User: What surface does this minibinder cover on its target, a CheW-like domain-containing protein from Planctomycetota?

Target: MDSEYLVVFAIEKQRFAVRHTAVERIIRAVEITPLPSAPEIILGVINVQGKILPVINIRKRLRLTEKEIDVGDKLIILNTKKRTVMIIADTIEGVIRGEDIIPARDIAKNIDAIQGILKVNDDLTFICDIEKFLSSAEEEALERAEGSIK

Starting binder: GVKLSKEQEEKFNKLKKEMEEKYGKVEKFSNDQGVEFLVKARKNAKSEKEADEIFELMLEKLQ

Reply: It covers mostly strands, including the target's Tyr5, Val7, Ile26 and Ile92 to Val95, along with helical His20 and Thr21. The target's Glu24, Lys74 and Arg97 supply charged partners. The binder meets this surface with its second and third helices. All structures and binding effects here come from computation, not measurement.

User: Each trial changes the binder and is compared with the reference, the best design so far. What does Ala41Val do?

Reply: It is predicted to improve binding, and becomes the reference. Neither side chain at this helix 2 position makes lasting contact with the target, so the contacts leave the gain unexplained.

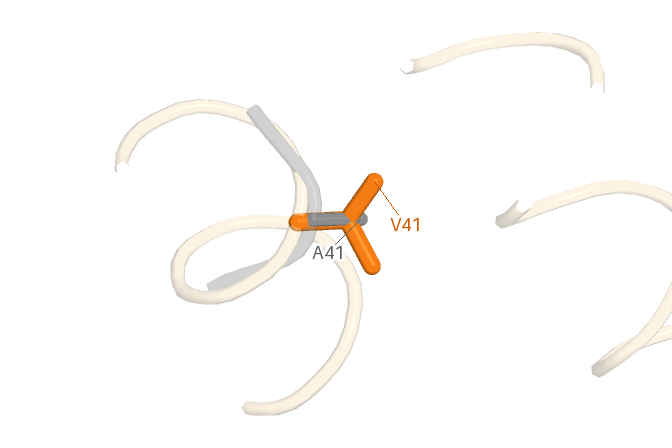
Ala41Val has no target residue near enough to draw; close-ups show old side chains in gray, new ones in orange and target residues in blue. These views use one predicted model apiece and draw its polar contacts as dashes; the description keeps to bonds found in a majority of the models.

User: What about Asn31Asp, Val39Met and Phe55Leu together?

Reply: They are predicted to impair binding severely, leaving no reliable bound arrangement. In the reference, Asn31 hydrogen-bonds to the backbone of the target's Ile92 and Glu93, Val39 rests on target Val23, and Phe55 lies against target Tyr5 and Val95. Aspartate lacks asparagine's hydrogen-bond donor, which may matter, but no single change can be blamed.

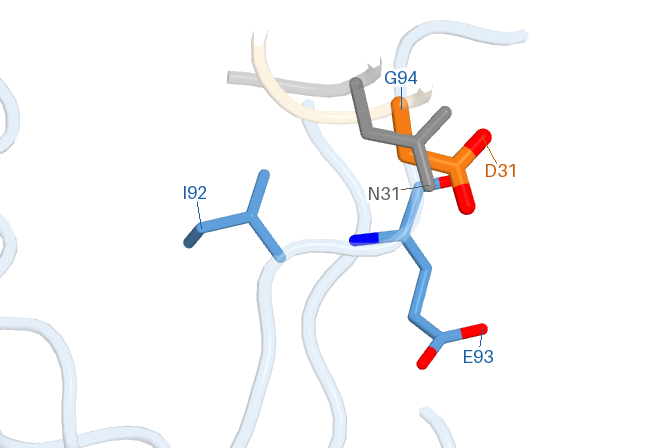
Asn31Asp beside target Ile92, Glu93 and Gly94.

User: And Val35Ile, Leu38Phe and Asp52Glu?

Reply: This set is predicted to destabilize the complex. Ile35 keeps valine's contacts with target Val7, Ile26 and Gly94 and adds Ile92. Phe38 touches target Tyr5, His20 and Val95, as leucine does, and Glu52 adds a hydrogen bond to Tyr5 through backbone. The binder's Phe55 trades target Val95 for His20. Extra contacts need not mean a better fit.

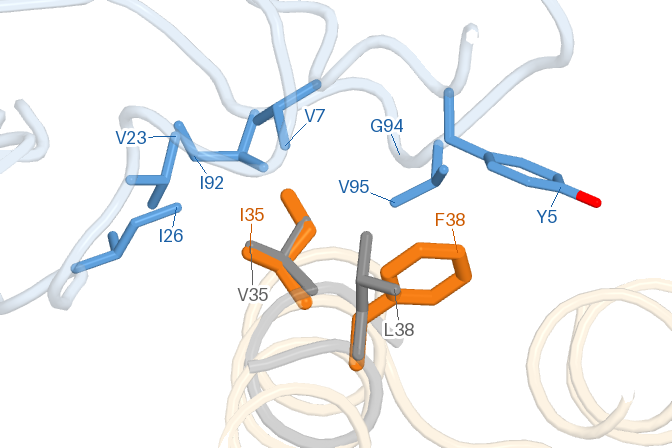
Val35Ile and Leu38Phe with target residues including Tyr5, Val7, Ile26 and Val95.

User: How does Phe55Met fare?

Reply: Predicted binding is essentially unchanged, so the reference stays. On helix 3, methionine still lies against target Tyr5 but loses Val95, while the binder's Asn31 loses its hydrogen bond to target Glu93. An aromatic ring appears dispensable here.

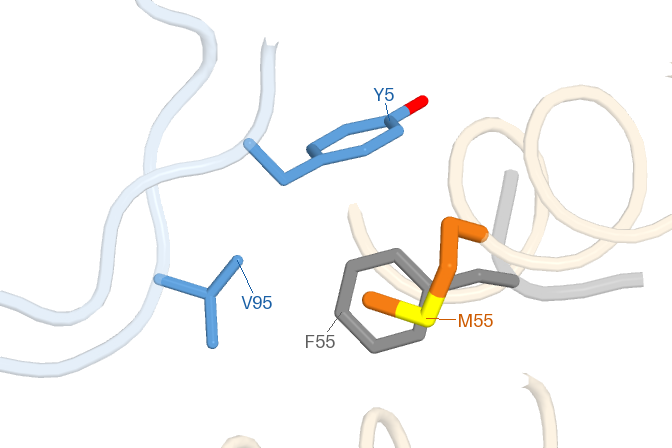
Phe55Met with target Tyr5 and Val95.

User: What happens with Leu38Asp?

Reply: It is predicted to destabilize the complex greatly, and no dependable placement emerges. Leu38 sits on helix 2 among the target's Tyr5, His20 and Val95. Aspartate probably gives up that hydrophobic packing while placing a charge where it has little access to water.

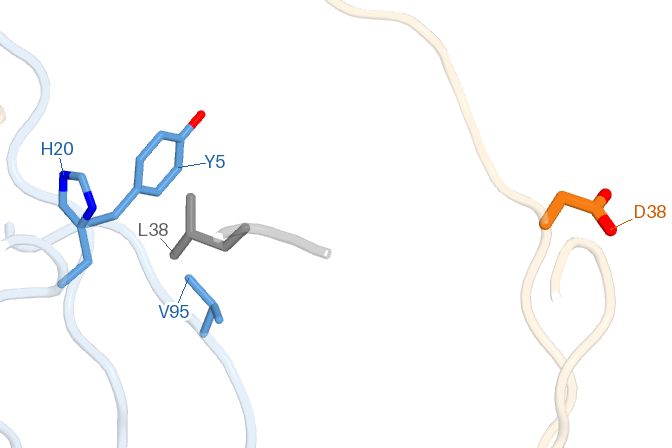
Leu38Asp, overlaid on the earlier design's pose, with target Tyr5, His20 and Val95.

User: And Leu38His?

Reply: Histidine is also predicted to impair binding sharply, with the binder's position uncertain. It is nearer leucine's size, but flat and polar. The same patch seems to need a nonpolar side chain of suitable shape.

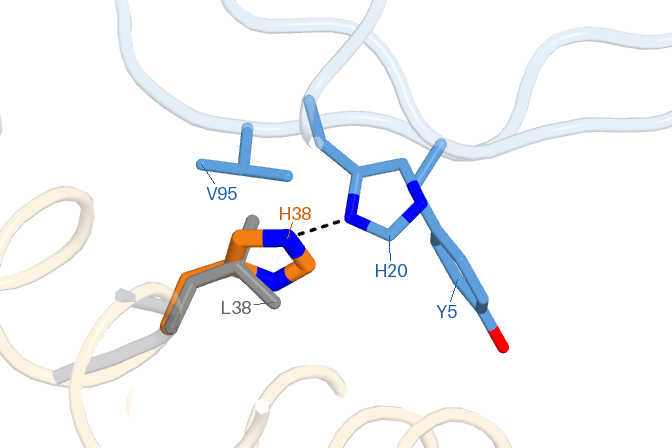
Leu38His with target Tyr5, His20 and Val95.

User: What does Arg42Met do?

Reply: The change is predicted to impair binding heavily, and yields no trustworthy pose. Arg42, on helix 2, lies against target His20 and Thr21, and in the starting design it hydrogen-bonds to the backbone of His20 and Val23. Methionine is long too, but lacks the guanidinium group, which suggests that length is not enough.

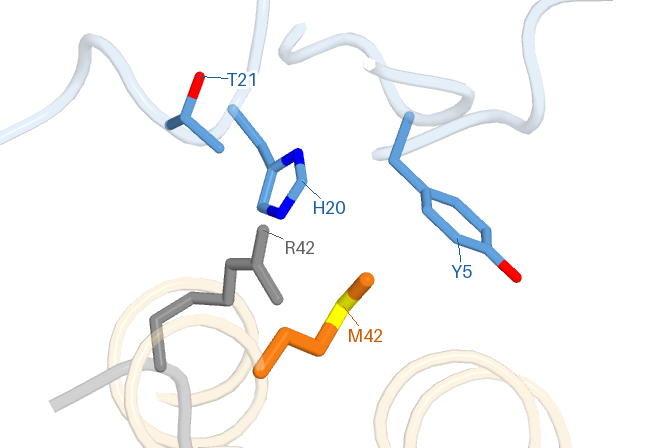
Arg42Met with target Tyr5, His20 and Thr21.

User: Next, Asn31Lys, Arg42His and Glu56Gln?

Reply: Together they are predicted to destabilize the complex badly, leaving its arrangement unresolved. They replace Asn31's backbone-binding amide, shorten the side chain facing target His20 and Thr21, and remove the charge behind Glu56's salt bridge with target Arg97. Any of these could contribute.

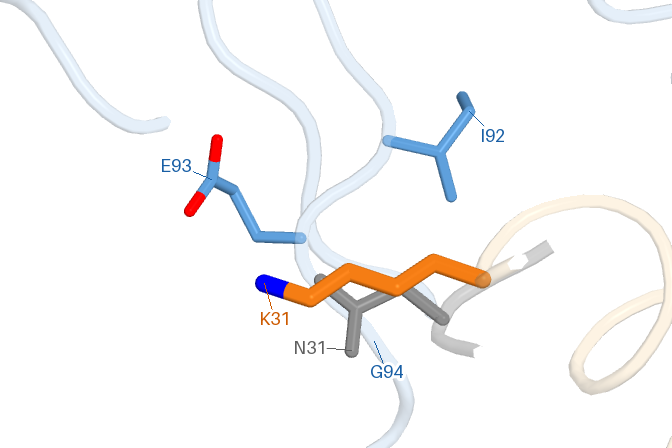
Asn31Lys with target Ile92, Glu93 and Gly94.

User: What about Asp52Glu alone?

Reply: On its own it is predicted to stabilize the complex, and it joins the reference. Both acids touch target Tyr5, but with the longer one, the binder's Phe55 swaps target Val95 for His20 and its Leu59 picks up Val95. Helix 3 may settle more favorably. The earlier loss in the set containing this change therefore probably involves Val35Ile, Leu38Phe or both.

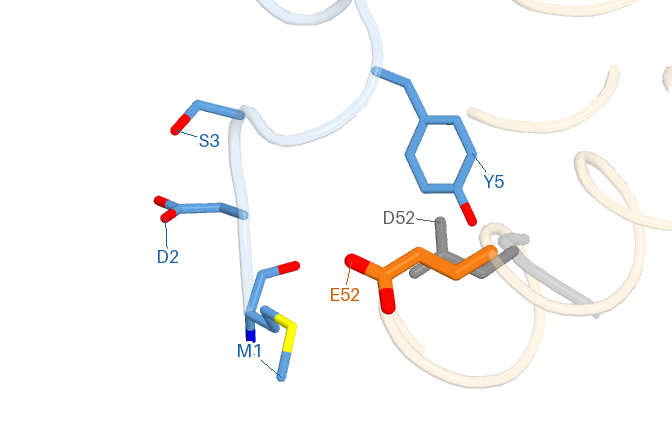
Asp52Glu with target Met1, Asp2, Ser3 and Tyr5.

User: And Asp32Ser, Glu52Leu and Phe55Ile?

Reply: These are predicted to impair binding greatly, with no clear docking position. Serine cannot keep Asp32's salt bridge to target Lys74, and the other changes reshape side chains that meet target Tyr5. Their effects cannot be separated.

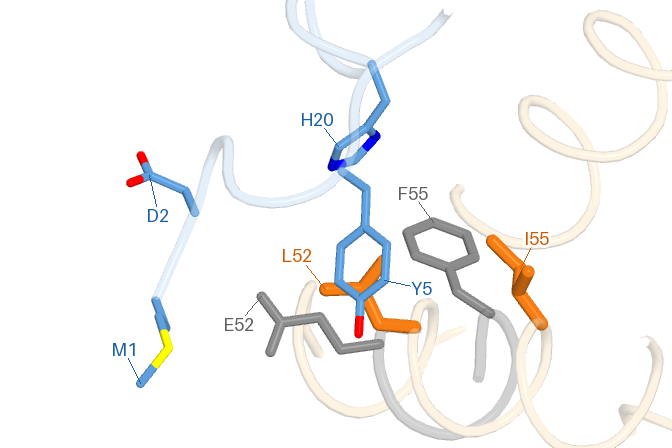
Glu52Leu and Phe55Ile, overlaid on the earlier design's pose, with target Met1, Asp2, Tyr5 and His20.

User: How do Leu38Tyr, Glu52Gln and Glu56Asn fare?

Reply: The trio is predicted to destabilize the complex severely, again without a reliable pose. Tyrosine brings a bulky ring and a hydroxyl to leucine's place against target His20 and Val95. Gln52 loses a charge beside target Tyr5, and Asn56 cannot form the salt bridge to target Arg97. Each is a plausible cause.

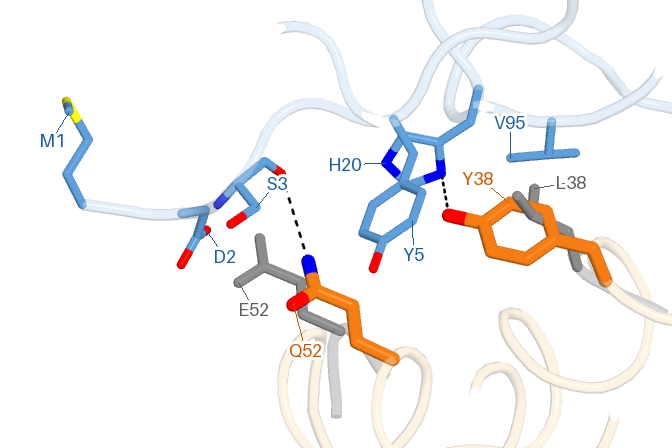
Leu38Tyr and Glu52Gln with target residues including Tyr5, His20 and Val95.

User: What of Asp32Tyr, Gly34Phe and Glu56Met?

Reply: They are predicted to impair binding by a wide margin. Tyr32 hydrogen-bonds to the backbone of target Ile26 and touches Ile27 and Lys74, while Phe34 leans on target Val95, which glycine only grazes. However, the salt bridges to Lys74 and Arg97 are gone, and Met56 scarcely reaches target Tyr5, Glu56's hydrogen-bond partner. The new packing may not repay those polar losses.

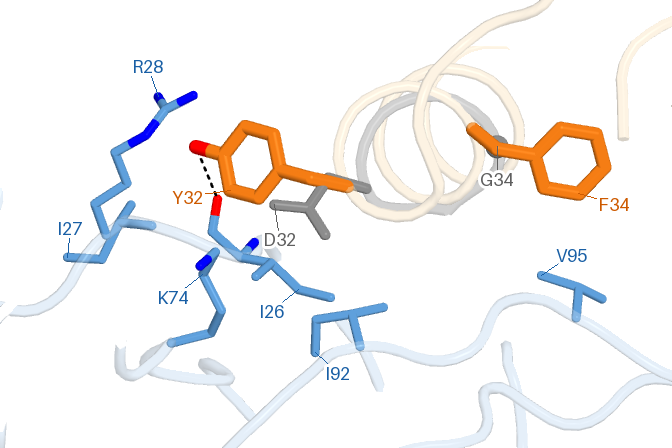
Asp32Tyr and Gly34Phe with target residues including Ile26, Ile27, Lys74 and Val95.

User: And Glu48Asp?

Reply: This change is predicted to destabilize the complex greatly. Glu48, on helix 3, only brushes target His20, and aspartate makes no lasting contact. So small a difference does not explain so large an effect.

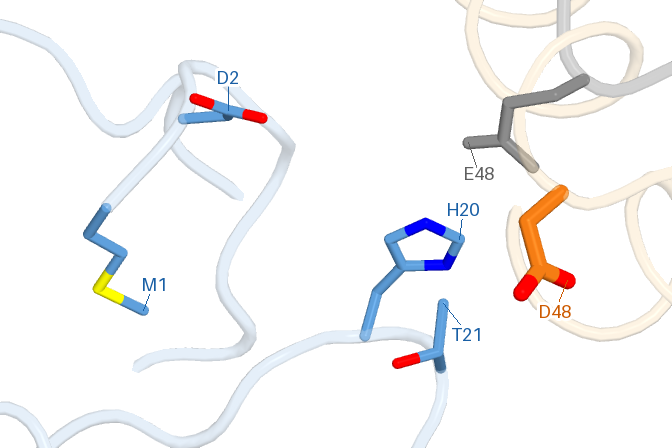
Glu48Asp with target Met1, Asp2, His20 and Thr21.

User: What do Gln8Glu, Gly34Ile and Ile54Leu do?

Reply: The combination is predicted to improve binding, and all three enter the reference. Ile34 gives helix 2 a hydrophobic contact with target Val95, and the binder's Val39 gains one with target Glu24. Positions 8 and 54, on helices 1 and 3, have no steady target partner before or after. Ile34 offers the most visible explanation, but this trial does not isolate it.

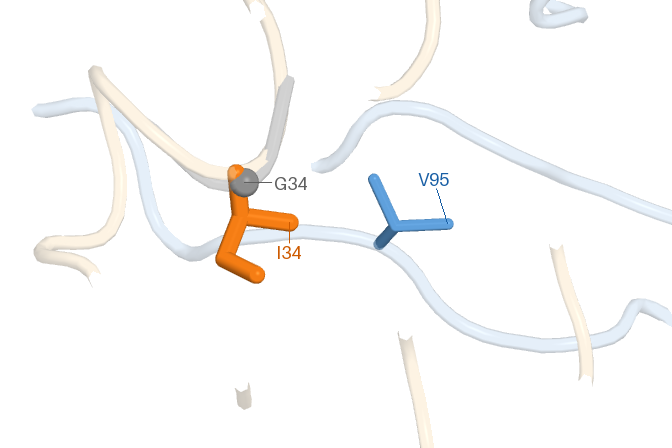
Gly34Ile with target Val95.

User: What about Leu38Phe alone?

Reply: It is predicted to impair binding. The ring adds target Tyr5 to leucine's contacts with His20 and Val95, and the binder's Asp32 and Val35 gain packing on target Lys74 and Gly94. Yet Ile34, Val39 and Glu52 lose their contacts with target Val95, Glu24 and Tyr5, respectively. The larger side chain seems to unsettle its neighbors, so shape probably matters as well as hydrophobicity.

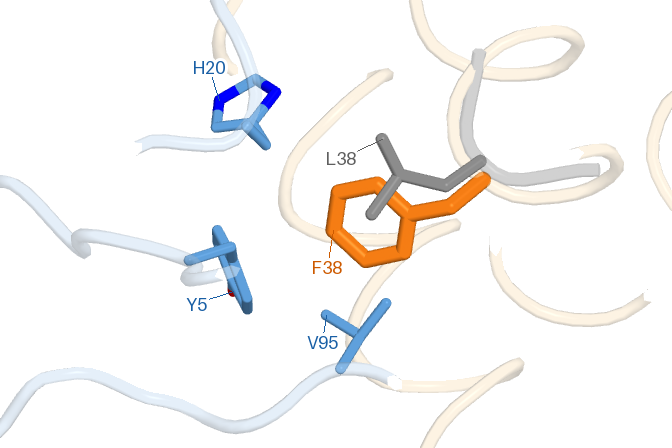
Leu38Phe with target Tyr5, His20 and Val95.

User: How does Glu52Pro fare?

Reply: Proline is predicted to destabilize the complex markedly. Position 52 no longer holds against target Tyr5, and the binder's Val39 loses target Glu24. Proline lacks the backbone NH used in helical hydrogen bonds, so it may also distort helix 3.

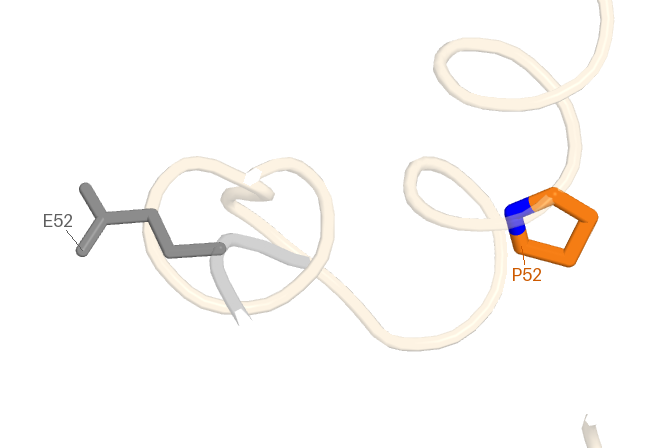
Glu52Pro, with the old binder overlaid on the new pose and no target residue near enough to draw.

User: And Glu48Ala?

Reply: Predicted binding stays about level, and the reference keeps glutamate. Neither residue has a steady target contact in this design. Alanine suits helices better than aspartate does, which might explain their different outcomes, though they are compared with different references.

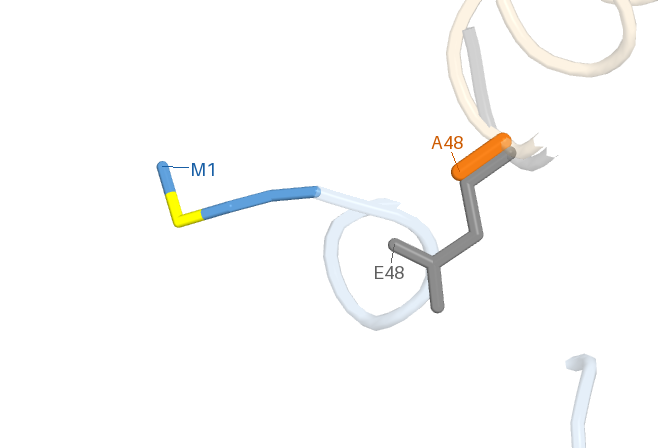
Glu48Ala with target Met1.

User: What does Arg42Lys do?

Reply: It is predicted to impair binding substantially. Lysine keeps the positive charge and the hydrogen bonds to the backbone of target His20 and Val23, but loses Thr21, and the binder's Val39 loses Val23. Taken with methionine, this suggests that the site favors arginine's reach and broad, flat polar tip.

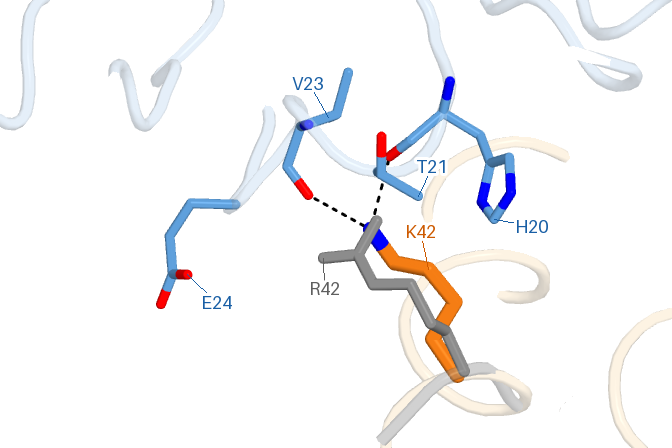
Arg42Lys with target His20, Thr21, Val23 and Glu24.

User: And Phe55Tyr?

Reply: It is predicted to leave the complex about as stable, so phenylalanine stays. The ring still lies against target Tyr5 and His20, and tyrosine adds a hydrogen bond to His20. That bond may merely offset the cost of taking the hydroxyl out of water.

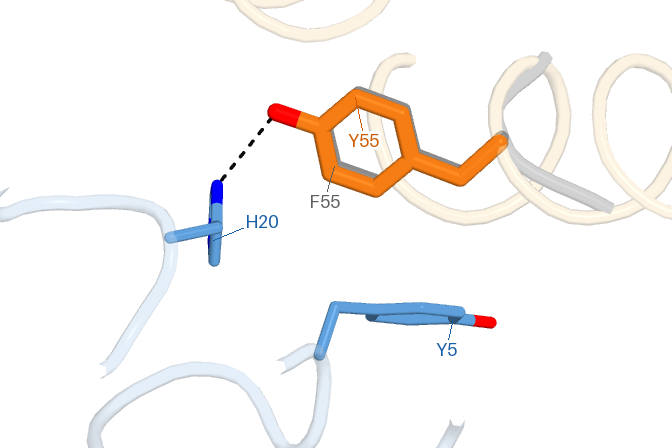
Phe55Tyr with target Tyr5 and His20.

User: Which design is best overall?

Reply: The one carrying Gln8Glu, Gly34Ile, Ala41Val, Asp52Glu and Ile54Leu. It is predicted to bind far better than the start, with a confidently modelled interface.

Final binder: GVKLSKEEEEKFNKLKKEMEEKYGKVEKFSNDQIVEFLVKVRKNAKSEKEAEELFELMLEKLQ

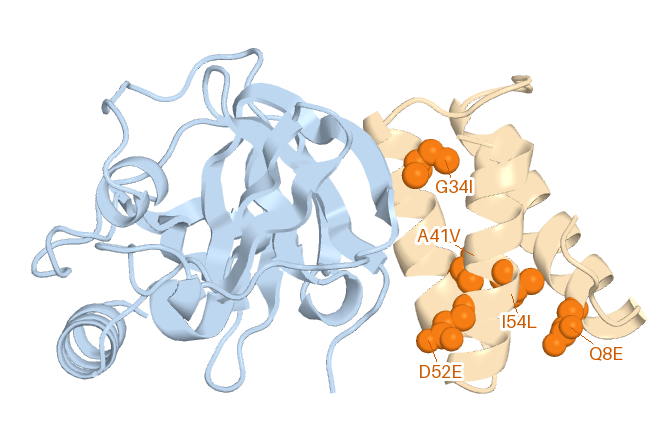
The whole final complex, with the target pale blue, the binder pale orange and side chains that differ from the start as orange spheres.

User: What does this target want from a binder?

Reply: The predictions favor an aliphatic face on helix 2: Leu38 against target His20 and Val95, flanked by Ile34 on Val95, Val35 on Val7 and Ile26, and Val39 on Val23 and Glu24. They strongly favor arginine at binder position 42, beside target His20 and Thr21. On helix 3, they favor glutamate at 52 against target Tyr5, while 55 accepts phenylalanine, tyrosine or methionine. The binder's Met58 and Leu59 add cover over Val95.

The best design also keeps Asn31 bonded to the target's Ile92 backbone, and salt bridges from Asp32, Lys43 and Glu56 to target Lys74, Glu24 and Arg97, though no trial isolates these. The predictions argue against charged, polar or aromatic residues at binder position 38, methionine or lysine at 42, aspartate at 48 and proline at 52.